A binder for this site on the ribosomal silencing factor RsfS from Chloroflexota has to satisfy several kinds of chemistry at once. An exposed loop carries acidic side chains and backbone groups that can accept hydrogen bonds. Nearby strands and helices present aromatic and aliphatic side chains, with polar and charged ones scattered among them. Covering the greasy parts sheds water favorably, but any polar group buried along the way needs a new partner.

Target sequence: MNFKGSIISIETARSVIDVASEGQASDIVLIDVSNVSDYCDHLIIMTADNNRQIDNLAKKIKEIMWVRGAPIRHIEGEPESGWVLLDQGNLVTHIFSEEKRSMYDLDELWNTGVALVRIQ

Starting antibody Fv: VH: QVKLVQSGAEVKKPGASVKVSCKASGYTITTGRIAWVRQAPGQGLEWIGEIRPKRDTTNYAQKFQGRATMTADTSTSTVYMELSSLRSEDTAVYYCARLSYPGFALAVWGQGTTVTVSS VL: DIQMTQSPSSLSASVGDRVTITCQASQDIKFKLNWYQQKPGKAPKLLIYYTDNLESGVPSRFSGSGSGTDYTFTISSLQPEDIATYYCQQSRSLPYTFGGGTKVEIK

A model of the two together, with the target as the first chain:
């Protein structure tokens, strides 16, 4: 019985997507992975043009999530690597450079999840 | 900080069983997968299998199917690996490790549990 | 099961040398290749995940590369503290198999 938790995760995800879109991230995807993932219920994946934009997006998302009471619990990776992961528990956000997103190909979670939102 | 602490060394006779525990702290064990890997003296690393506590499922390498049993107790944040019908070649250090998303690499390892099987 | 063939099984090099270890998978593993360092009596330590991503706190002299079935681990300038056995591991499909290991020693 996690109906209330699922709704909060989706509302949080929409806030992240709004911040990402305003920060000019591209190819933003929200995926429901609750039936296939052991780590989270929702994934957000986005592309940034460069390492500075990755850093800026991560900082903006972290700030807004703190203000909204859904703080980032853990940050994995460095902007210079072209891949940063923001972990909020039930929601995980990936910020990729174009190169790293292409190189890493969709993993099994992305292929078997249900895409809920896609923004070019 | 995620940490995995394993139970102490065991000495067993052939034909017996051993059950090794792996207690997690710093994260909820229902988020993620715990793997078991062993290393015989002077040998390389060998994957035994994994447990996915959220899904209540396990996957064992073919070599261990039917002998290995992994369970989780979410109330104590502990996973267990039991190996039955022990043989001398099961003498090894047994590690638990957490698979990290997104690469499913083993980023956090327990300290290891030495299991010795001898007559 | 995906077989991982790691070479060489051992090597000796001088401090400051470039060291290269290779790992070949029996089928395409789509960059899902990890590298570990293990010192005697210790648990393995993750160095590199997903081909070329350094784990936090790992010195930049360690690097990884590759694609498809062929992957490479490099120590750009070998240091005395790098004496260890190194393992590759694929995480493309279960069971997540390891290479046979490479023991690195200083001459």
């Amino acid at each position: 019985m996690n109906f209330k938790g699922s709704i909060i995760s989706i509302e949080t995800a929409r806030s992240v997507i709004d911040v990402a879109s305003e920060g000019q991230a591209s190819d933003i995807v929200l995926i429901d992975v609750s039936n296939v993932s052991d780590y989270c219920d929702h994934l957000i994946i986005m592309t940034a043009d460069n390492n500075r934009q990755i850093d800026n997006l991560a900082k903006k998302i972290k700030e807004i999530m703190w203000v909204r009471g859904a703080p980032i619990r853990h940050i994995e990776g460095e902007p210079e690597s072209g891949w940063v992961l923001l972990d909020q528990g039930n929601l995980v956000t990936h910020i990729f450079s174009e190169e790293k997103r292409s190189m890493y190909d969709l993993d099994e979670l992305w292929n078997t999840g249900v895409a809920l939102v896609r923004i070019q | 900080q995620v940490k995995l602490v394993q139970s102490g060394a065991e000495v067993k006779k052939p034909g017996a069983s051993v059950k090794v525990s792996c207690k997690a702290s710093g994260y909820t064990i229902t988020t993620g997968r715990i793997a078991w890997v062993r290393q015989a003296p002077g040998q390389g690393l060998e994957w035994i299998g994994e447990i996915r506590p959220k899904r209540d499922t396990t996957n064992y390498a073919q070599k261990f199917q039917g002998r290995a049993t992994m369970t989780a107790d979410t109330s104590t944040s502990t996973v267990y690996m039991e190996l039955s019908s022990l043989r001398s070649e099961d003498t090894a250090v047994y590690y638990c490790a957490r698979l990290s998303y997104p690469g499913f690499a083993l980023a956090v390892w327990g300290q290891g549990t030495t299991v010795t099987v001898s007559s | 099961d995906i077989q991982m063939t790691q070479s060489p099984s051992s090597l000796s090099a001088s401090v400051g040398d470039r060291v290269t270890i290779t790992c070949q998978a029996s089928q395409d593993i789509k960059f899902k290749l990890n590298w570990y360092q293990q010192k005697p009596g210790k648990a393995p330590k993750l160095l590199i995940y997903y081909t070329d991503n350094l784990e936090s706190g790992v010195p930049s002299r360690f690097s990884g590369s590759g694609s498809g079935t062929d992957y490479t681990f490099t120590i750009s300038s070998l240091q005395p503290e790098d004496i260890a056995t190194y393992y590759c591991q694929q995480s493309r499909s279960l069971p997540y198999t390891f290479g046979g290991g490479t023991k690195v020693e200083i001459k």

All structures here, and every gain, loss or tie in binding, come from computation rather than measurement. The prefixes H: and L: mark the antibody's heavy and light chains, and residues without a prefix belong to the target. Numbering runs sequentially along each chain and follows no antibody scheme.

In the starting model, CDR-H2 meets the loop from S34 to D41, CDR-H3 reaches Y39 and the strand residues around H94, and the light chain faces the helix bearing K100, M103 and Y104. Each mutant is built on and compared with the reference, the best design up to that point.

## Mutant L:Y50F

Here's the predicted takeaway for L:Y50F: binding improves. In CDR-L2, the tyrosine rests against W83 and Y104 and hydrogen-bonds to the Y104 backbone. Phenylalanine gives up that bond, keeps both aromatic neighbors and also reaches L106. Elsewhere, L:Y49 settles against E76, while H:K54 loses its packing with D38 and H:P102 with H94. This largely hydrophobic patch seems to value the ring more than the hydroxyl. The mutant becomes the reference.

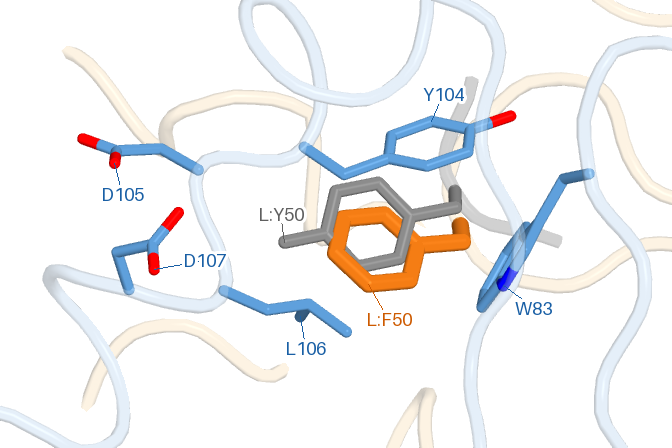
L:Y50F is shown near W83, Y104 and L106, with the old side chain in gray, the new one in orange and target residues in blue. In every panel, a dashed line is a polar contact in that particular model; the text goes by what most predictions agree on, which may be fewer bonds.

## Mutant H:G32Y

With H:G32Y, the antibody is expected to bind much less tightly. This CDR-H1 glycine lies close to the acidic loop, making a backbone-to-backbone hydrogen bond with D38 in the starting model. The mutant yields no reliable bound arrangement, so its contacts cannot be read. A large ring may simply not fit here. The glycine stays.

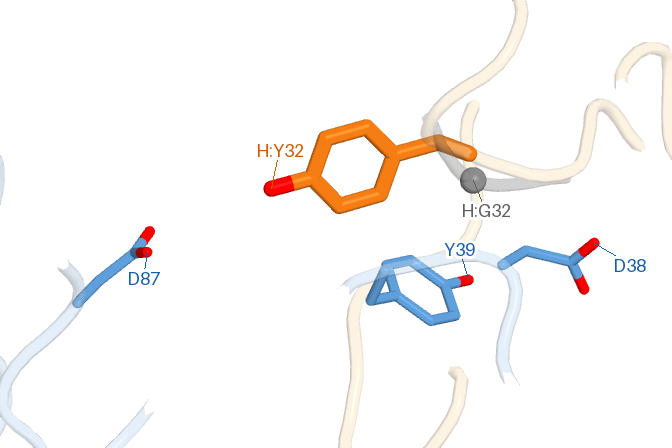
H:G32Y is overlaid on the earlier design's pose, near D38, Y39 and D87.

## Mutant H:R98V

Carrying H:R98V, the antibody is predicted to be a far weaker binder than the reference. The arginine, at the base of CDR-H3, only grazes Y39, and valine makes no lasting contact. H:R52 also loses its hydrogen bond to the V36 backbone, and H:Y101 leaves L43. So little direct contact hardly explains so large a drop; the arginine may support the shape of the binding loops. It is retained.

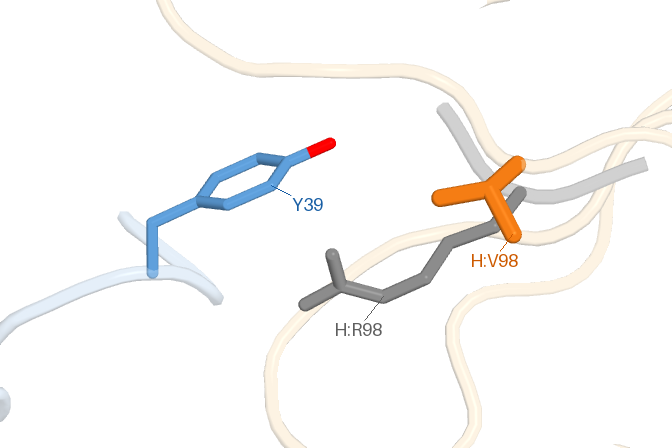
H:R98V is shown with target residue Y39.

## Mutant L:E55D

A quick look at the model of L:E55D suggests it is about neutral for binding. The CDR-L2 glutamate sits near E76, where like charges should repel. The shorter aspartate has no persistent target contact, but L:Y49 stops resting against E76. Either these effects offset each other or neither matters much. The reference is unchanged.

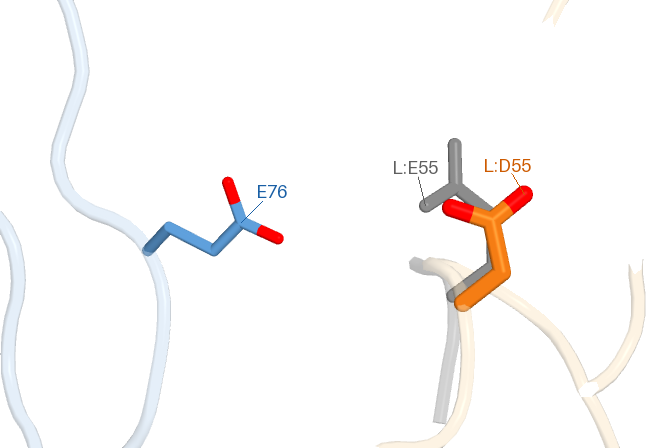
L:E55D is shown with target residue E76.

## Mutant H:Y101F

Our calculations indicate that H:Y101F strongly disfavors complex formation. In the reference, this CDR-H3 tyrosine nestles among Y39, L43, L85, H94 and W110, and hydrogen-bonds to H94 and W110. Phenylalanine still meets Y39 and L43, but shifts toward V92 and L109 and forms neither bond. H:P102 regains H94, while the H:R52 bond to V36 disappears.

The same hydroxyl removal that helps at L:50 is costly here, probably because this pocket has polar partners that hold the ring in place. Tyrosine stays.

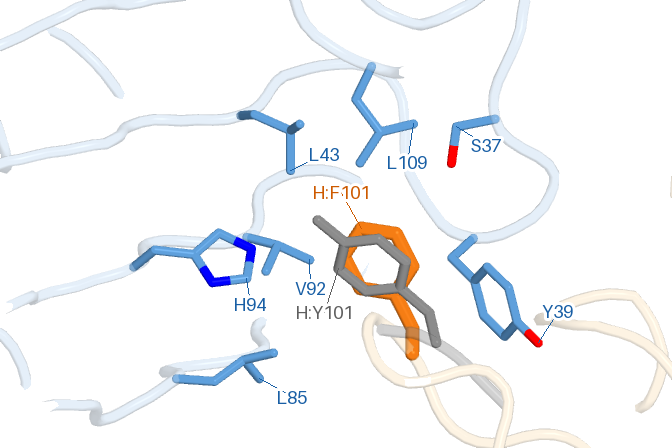
H:Y101F is shown among Y39, L43, L85, V92, H94 and L109.

## Mutant L:K30S

For L:K30S, the computed takeaway is that binding deteriorates. Neither lysine nor serine at this CDR-L1 position touches the target consistently. In the heavy chain, H:R52 loses its bond to V36 and H:R55 its packing with N35, while H:P102 gains H94. Local contacts do not explain the result, although losing a positive charge could weaken attraction to an acidic surface. The lysine is kept.

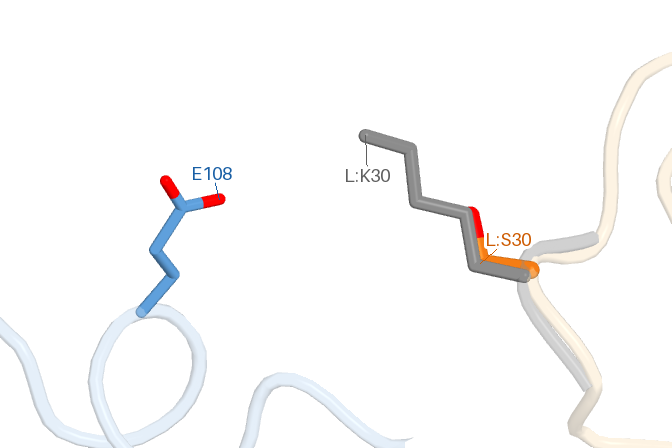
L:K30S is shown with target residue E108.

## Mutant H:Y101R

With H:Y101R, much looser binding is expected. Arginine can donate hydrogen bonds, but it puts a flexible, charged side chain where the tyrosine ring meets L43, L85 and W110. No dependable complex emerges. Burying a charge among those residues is a plausible cause, and the replacement is dropped.

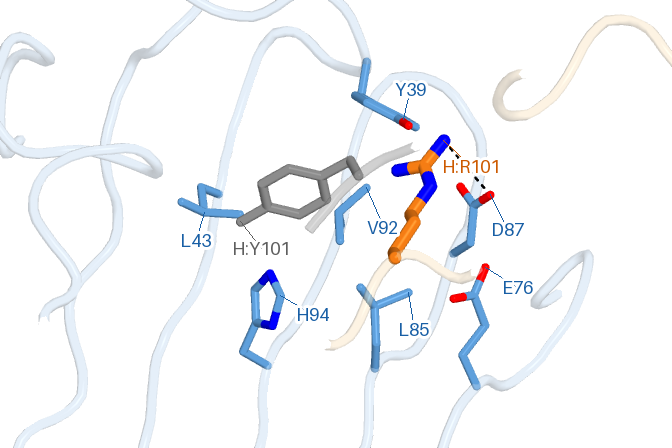
H:Y101R is shown with Y39, L43, E76, L85, D87, V92 and H94.

## Mutant H:Y101L

Carrying H:Y101L, the antibody is predicted to bind more weakly than the reference. Leucine touches Y39, L85 and V92, but loses L43 and the hydrogen bonds to H94 and W110. H:R52 also lets go of V36, and L:Y49 of E76. Hydrophobic filling alone appears insufficient, though the contacts do not show why leucine suffers less than phenylalanine. Tyrosine, which offers both a ring and a polar tip, remains.

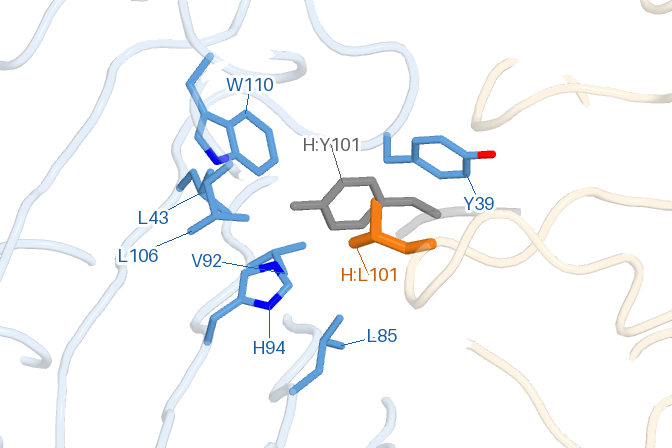
H:Y101L is shown among Y39, L43, L85, V92, H94 and W110.

## Mutant H:F104Y

At a glance, H:F104Y looks roughly binding-neutral in the calculations. Both rings lie against Y39 from CDR-H3, and the added hydroxyl finds no target partner. H:R33 gains a backbone hydrogen bond to Y39 and H:P102 touches H94, without a clear net benefit. The position seems to accept either ring, and the reference keeps phenylalanine.

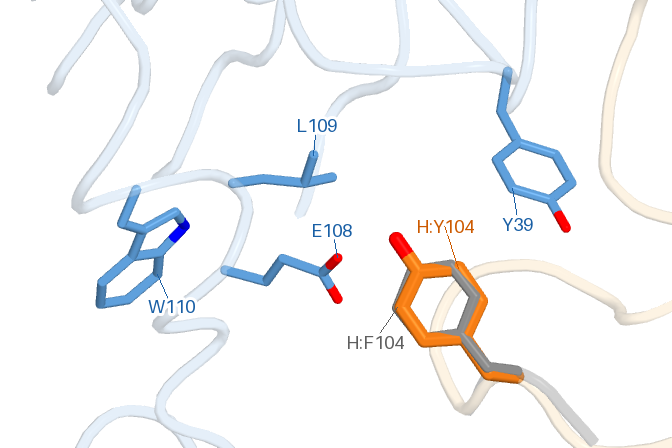
H:F104Y is shown near Y39, E108, L109 and W110.

## Mutant H:S100V

The calculations indicate that H:S100V disfavors complex formation. Serine and valine both just brush Y39. L:T51 gains contact with M103, but the H:R52 bond to V36 is lost again. The direct contacts offer little explanation; a branched side chain might disturb CDR-H3 right beside H:Y101. Serine is retained.

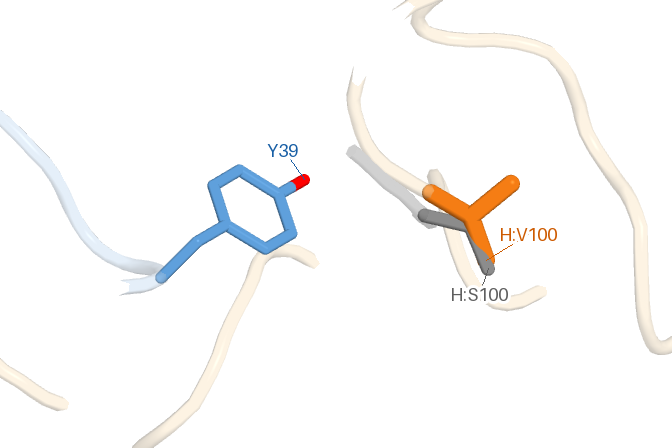
H:S100V is shown with target residue Y39.

## Mutant H:R52I

Here's the modelled takeaway for H:R52I: binding deteriorates sharply. This CDR-H2 arginine lies against D38, forms a salt bridge with it and hydrogen-bonds to the V36 backbone. Isoleucine keeps only the packing. H:R55 also loses N35, and L:Y49 loses E76. The likely penalty is covering a carboxylate while removing its charged partner. Arginine stays.

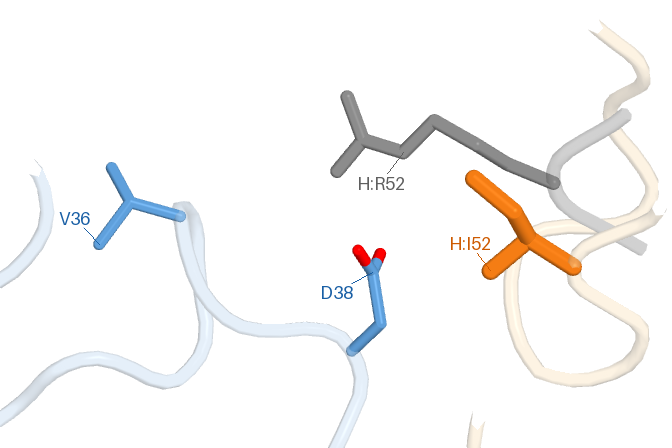
H:R52I is shown with V36 and D38.

## Mutant H:R55F

With H:R55F, the antibody is expected to bind more tightly. This arginine, also in CDR-H2, bonds to the S34 and S37 backbones, touches N35 and V36, and forms a salt bridge with D38. Phenylalanine gives up the polar interactions and lies along N35, V36, S37 and D38. H:R52 loses its packing with D38 but keeps the salt bridge.

With that charge still paired, a rigid ring covering the loop may be worth more than another flexible arginine that is costly to strip of water. This mutant is the new reference.

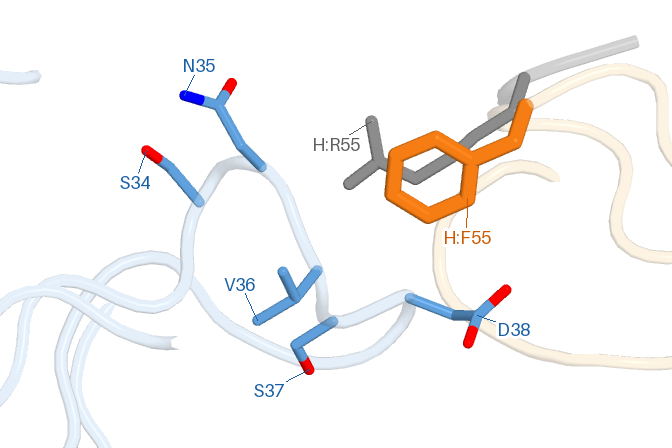
H:R55F is shown along S34, N35, V36, S37 and D38.

## Mutant H:G32V

Carrying H:G32V, the antibody is predicted to bind about as well as the reference. The glycine now only skims D38 and Y39. Valine makes no stable contact, and H:R33 loses a salt bridge with D38. Glycine therefore seems dispensable, and the trouble with tyrosine may reflect its greater bulk, although the two were tested on different references. The replacement is not carried forward.

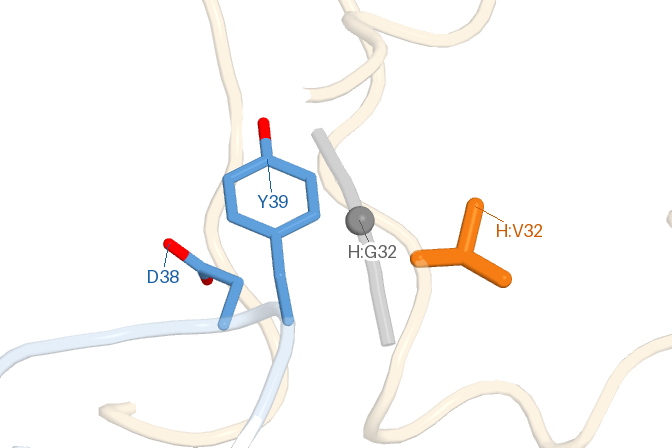
H:G32V is shown with D38 and Y39.

## Mutant L:D52W

On a quick reading of the prediction, L:D52W seems to help binding. The CDR-L2 aspartate forms a salt bridge with K100 and a hydrogen bond with Y104. Tryptophan trades both for packing against K100 and M103, while L:F50 loses W83. Exposed salt bridges often contribute little because water competes for both partners, whereas a broad indole can plausibly cover methionine and the hydrocarbon stem of lysine. The mutant becomes the reference.

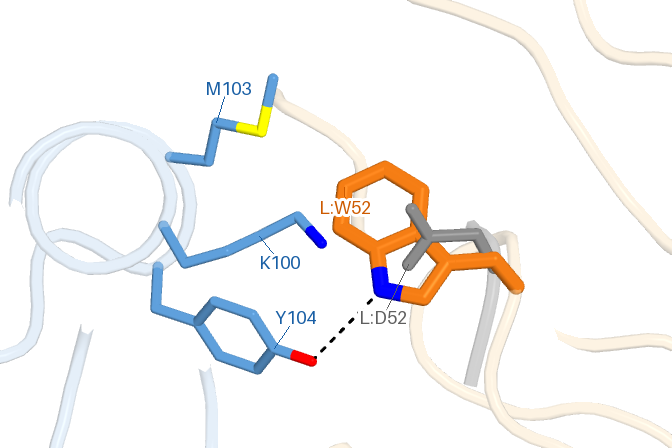
L:D52W is shown near K100, M103 and Y104.

## Mutant H:F55R

Our calculations indicate that H:F55R, which restores the original arginine, disfavors complex formation. Arginine bonds to the backbones of S34, N35 and S37 and still touches N35 and V36, but lacks the ring's packing with S37 and D38. H:K54 loses its bond to S34, while H:R52 regains packing with D38 and L:R92 pairs with E108. These added polar contacts apparently do not compensate, which supports the preference for phenylalanine on a different background. H:F55 stays.

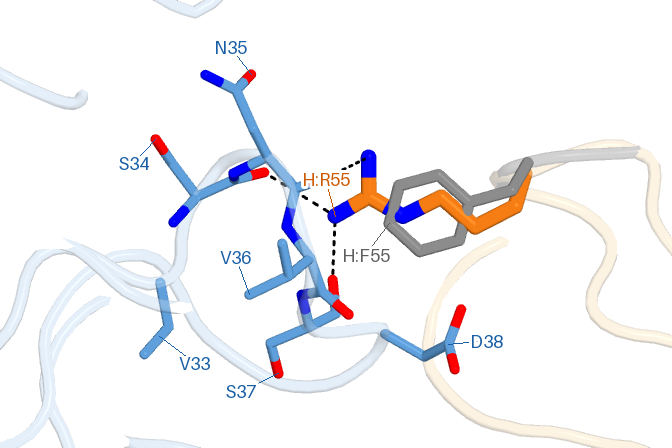
H:F55R is shown along the target stretch from V33 to D38.

## What the target asks of a binder

The best design carries L:Y50F/H:R55F/L:D52W. It is predicted to bind far better than the starting antibody, with a confidently modelled interface.

Final sequence: VH: QVKLVQSGAEVKKPGASVKVSCKASGYTITTGRIAWVRQAPGQGLEWIGEIRPKFDTTNYAQKFQGRATMTADTSTSTVYMELSSLRSEDTAVYYCARLSYPGFALAVWGQGTTVTVSS VL: DIQMTQSPSSLSASVGDRVTITCQASQDIKFKLNWYQQKPGKAPKLLIYFTWNLESGVPSRFSGSGSGTDYTFTISSLQPEDIATYYCQQSRSLPYTFGGGTKVEIK

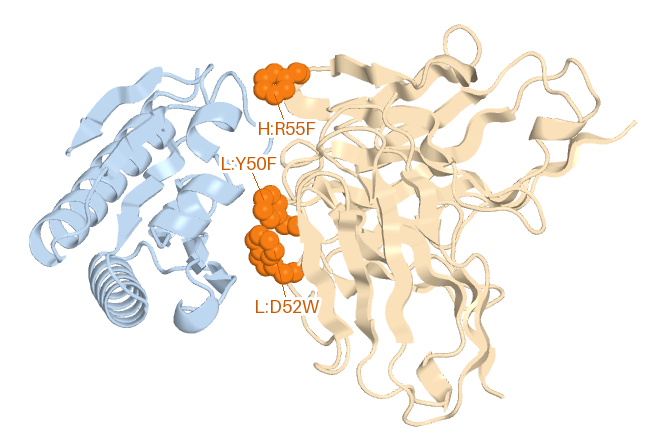
The whole final complex is shown with the target in pale blue, the binder in pale orange and side chains that differ from the start as orange spheres.

The predictions favor two polar anchors. H:Y101 supplies a ring for the pocket around Y39 and L85, with a hydroxyl for H94 and W110. H:R52 supplies a positive charge for D38 and a hydrogen bond to the V36 backbone.

Around these anchors, they favor aromatic surface: phenylalanine at H:55 along N35 to D38, phenylalanine at L:50 against M103 and Y104, and tryptophan at L:52 over K100 and M103. Either phenylalanine or tyrosine serves at H:104 beside Y39.

They argue against removing either anchor's polar group, putting a charge in the H:Y101 pocket or placing a bulky ring at H:32. They also favor keeping H:R98, H:S100 and L:K30, whose replacement is predicted to weaken binding even though they make little or no direct contact.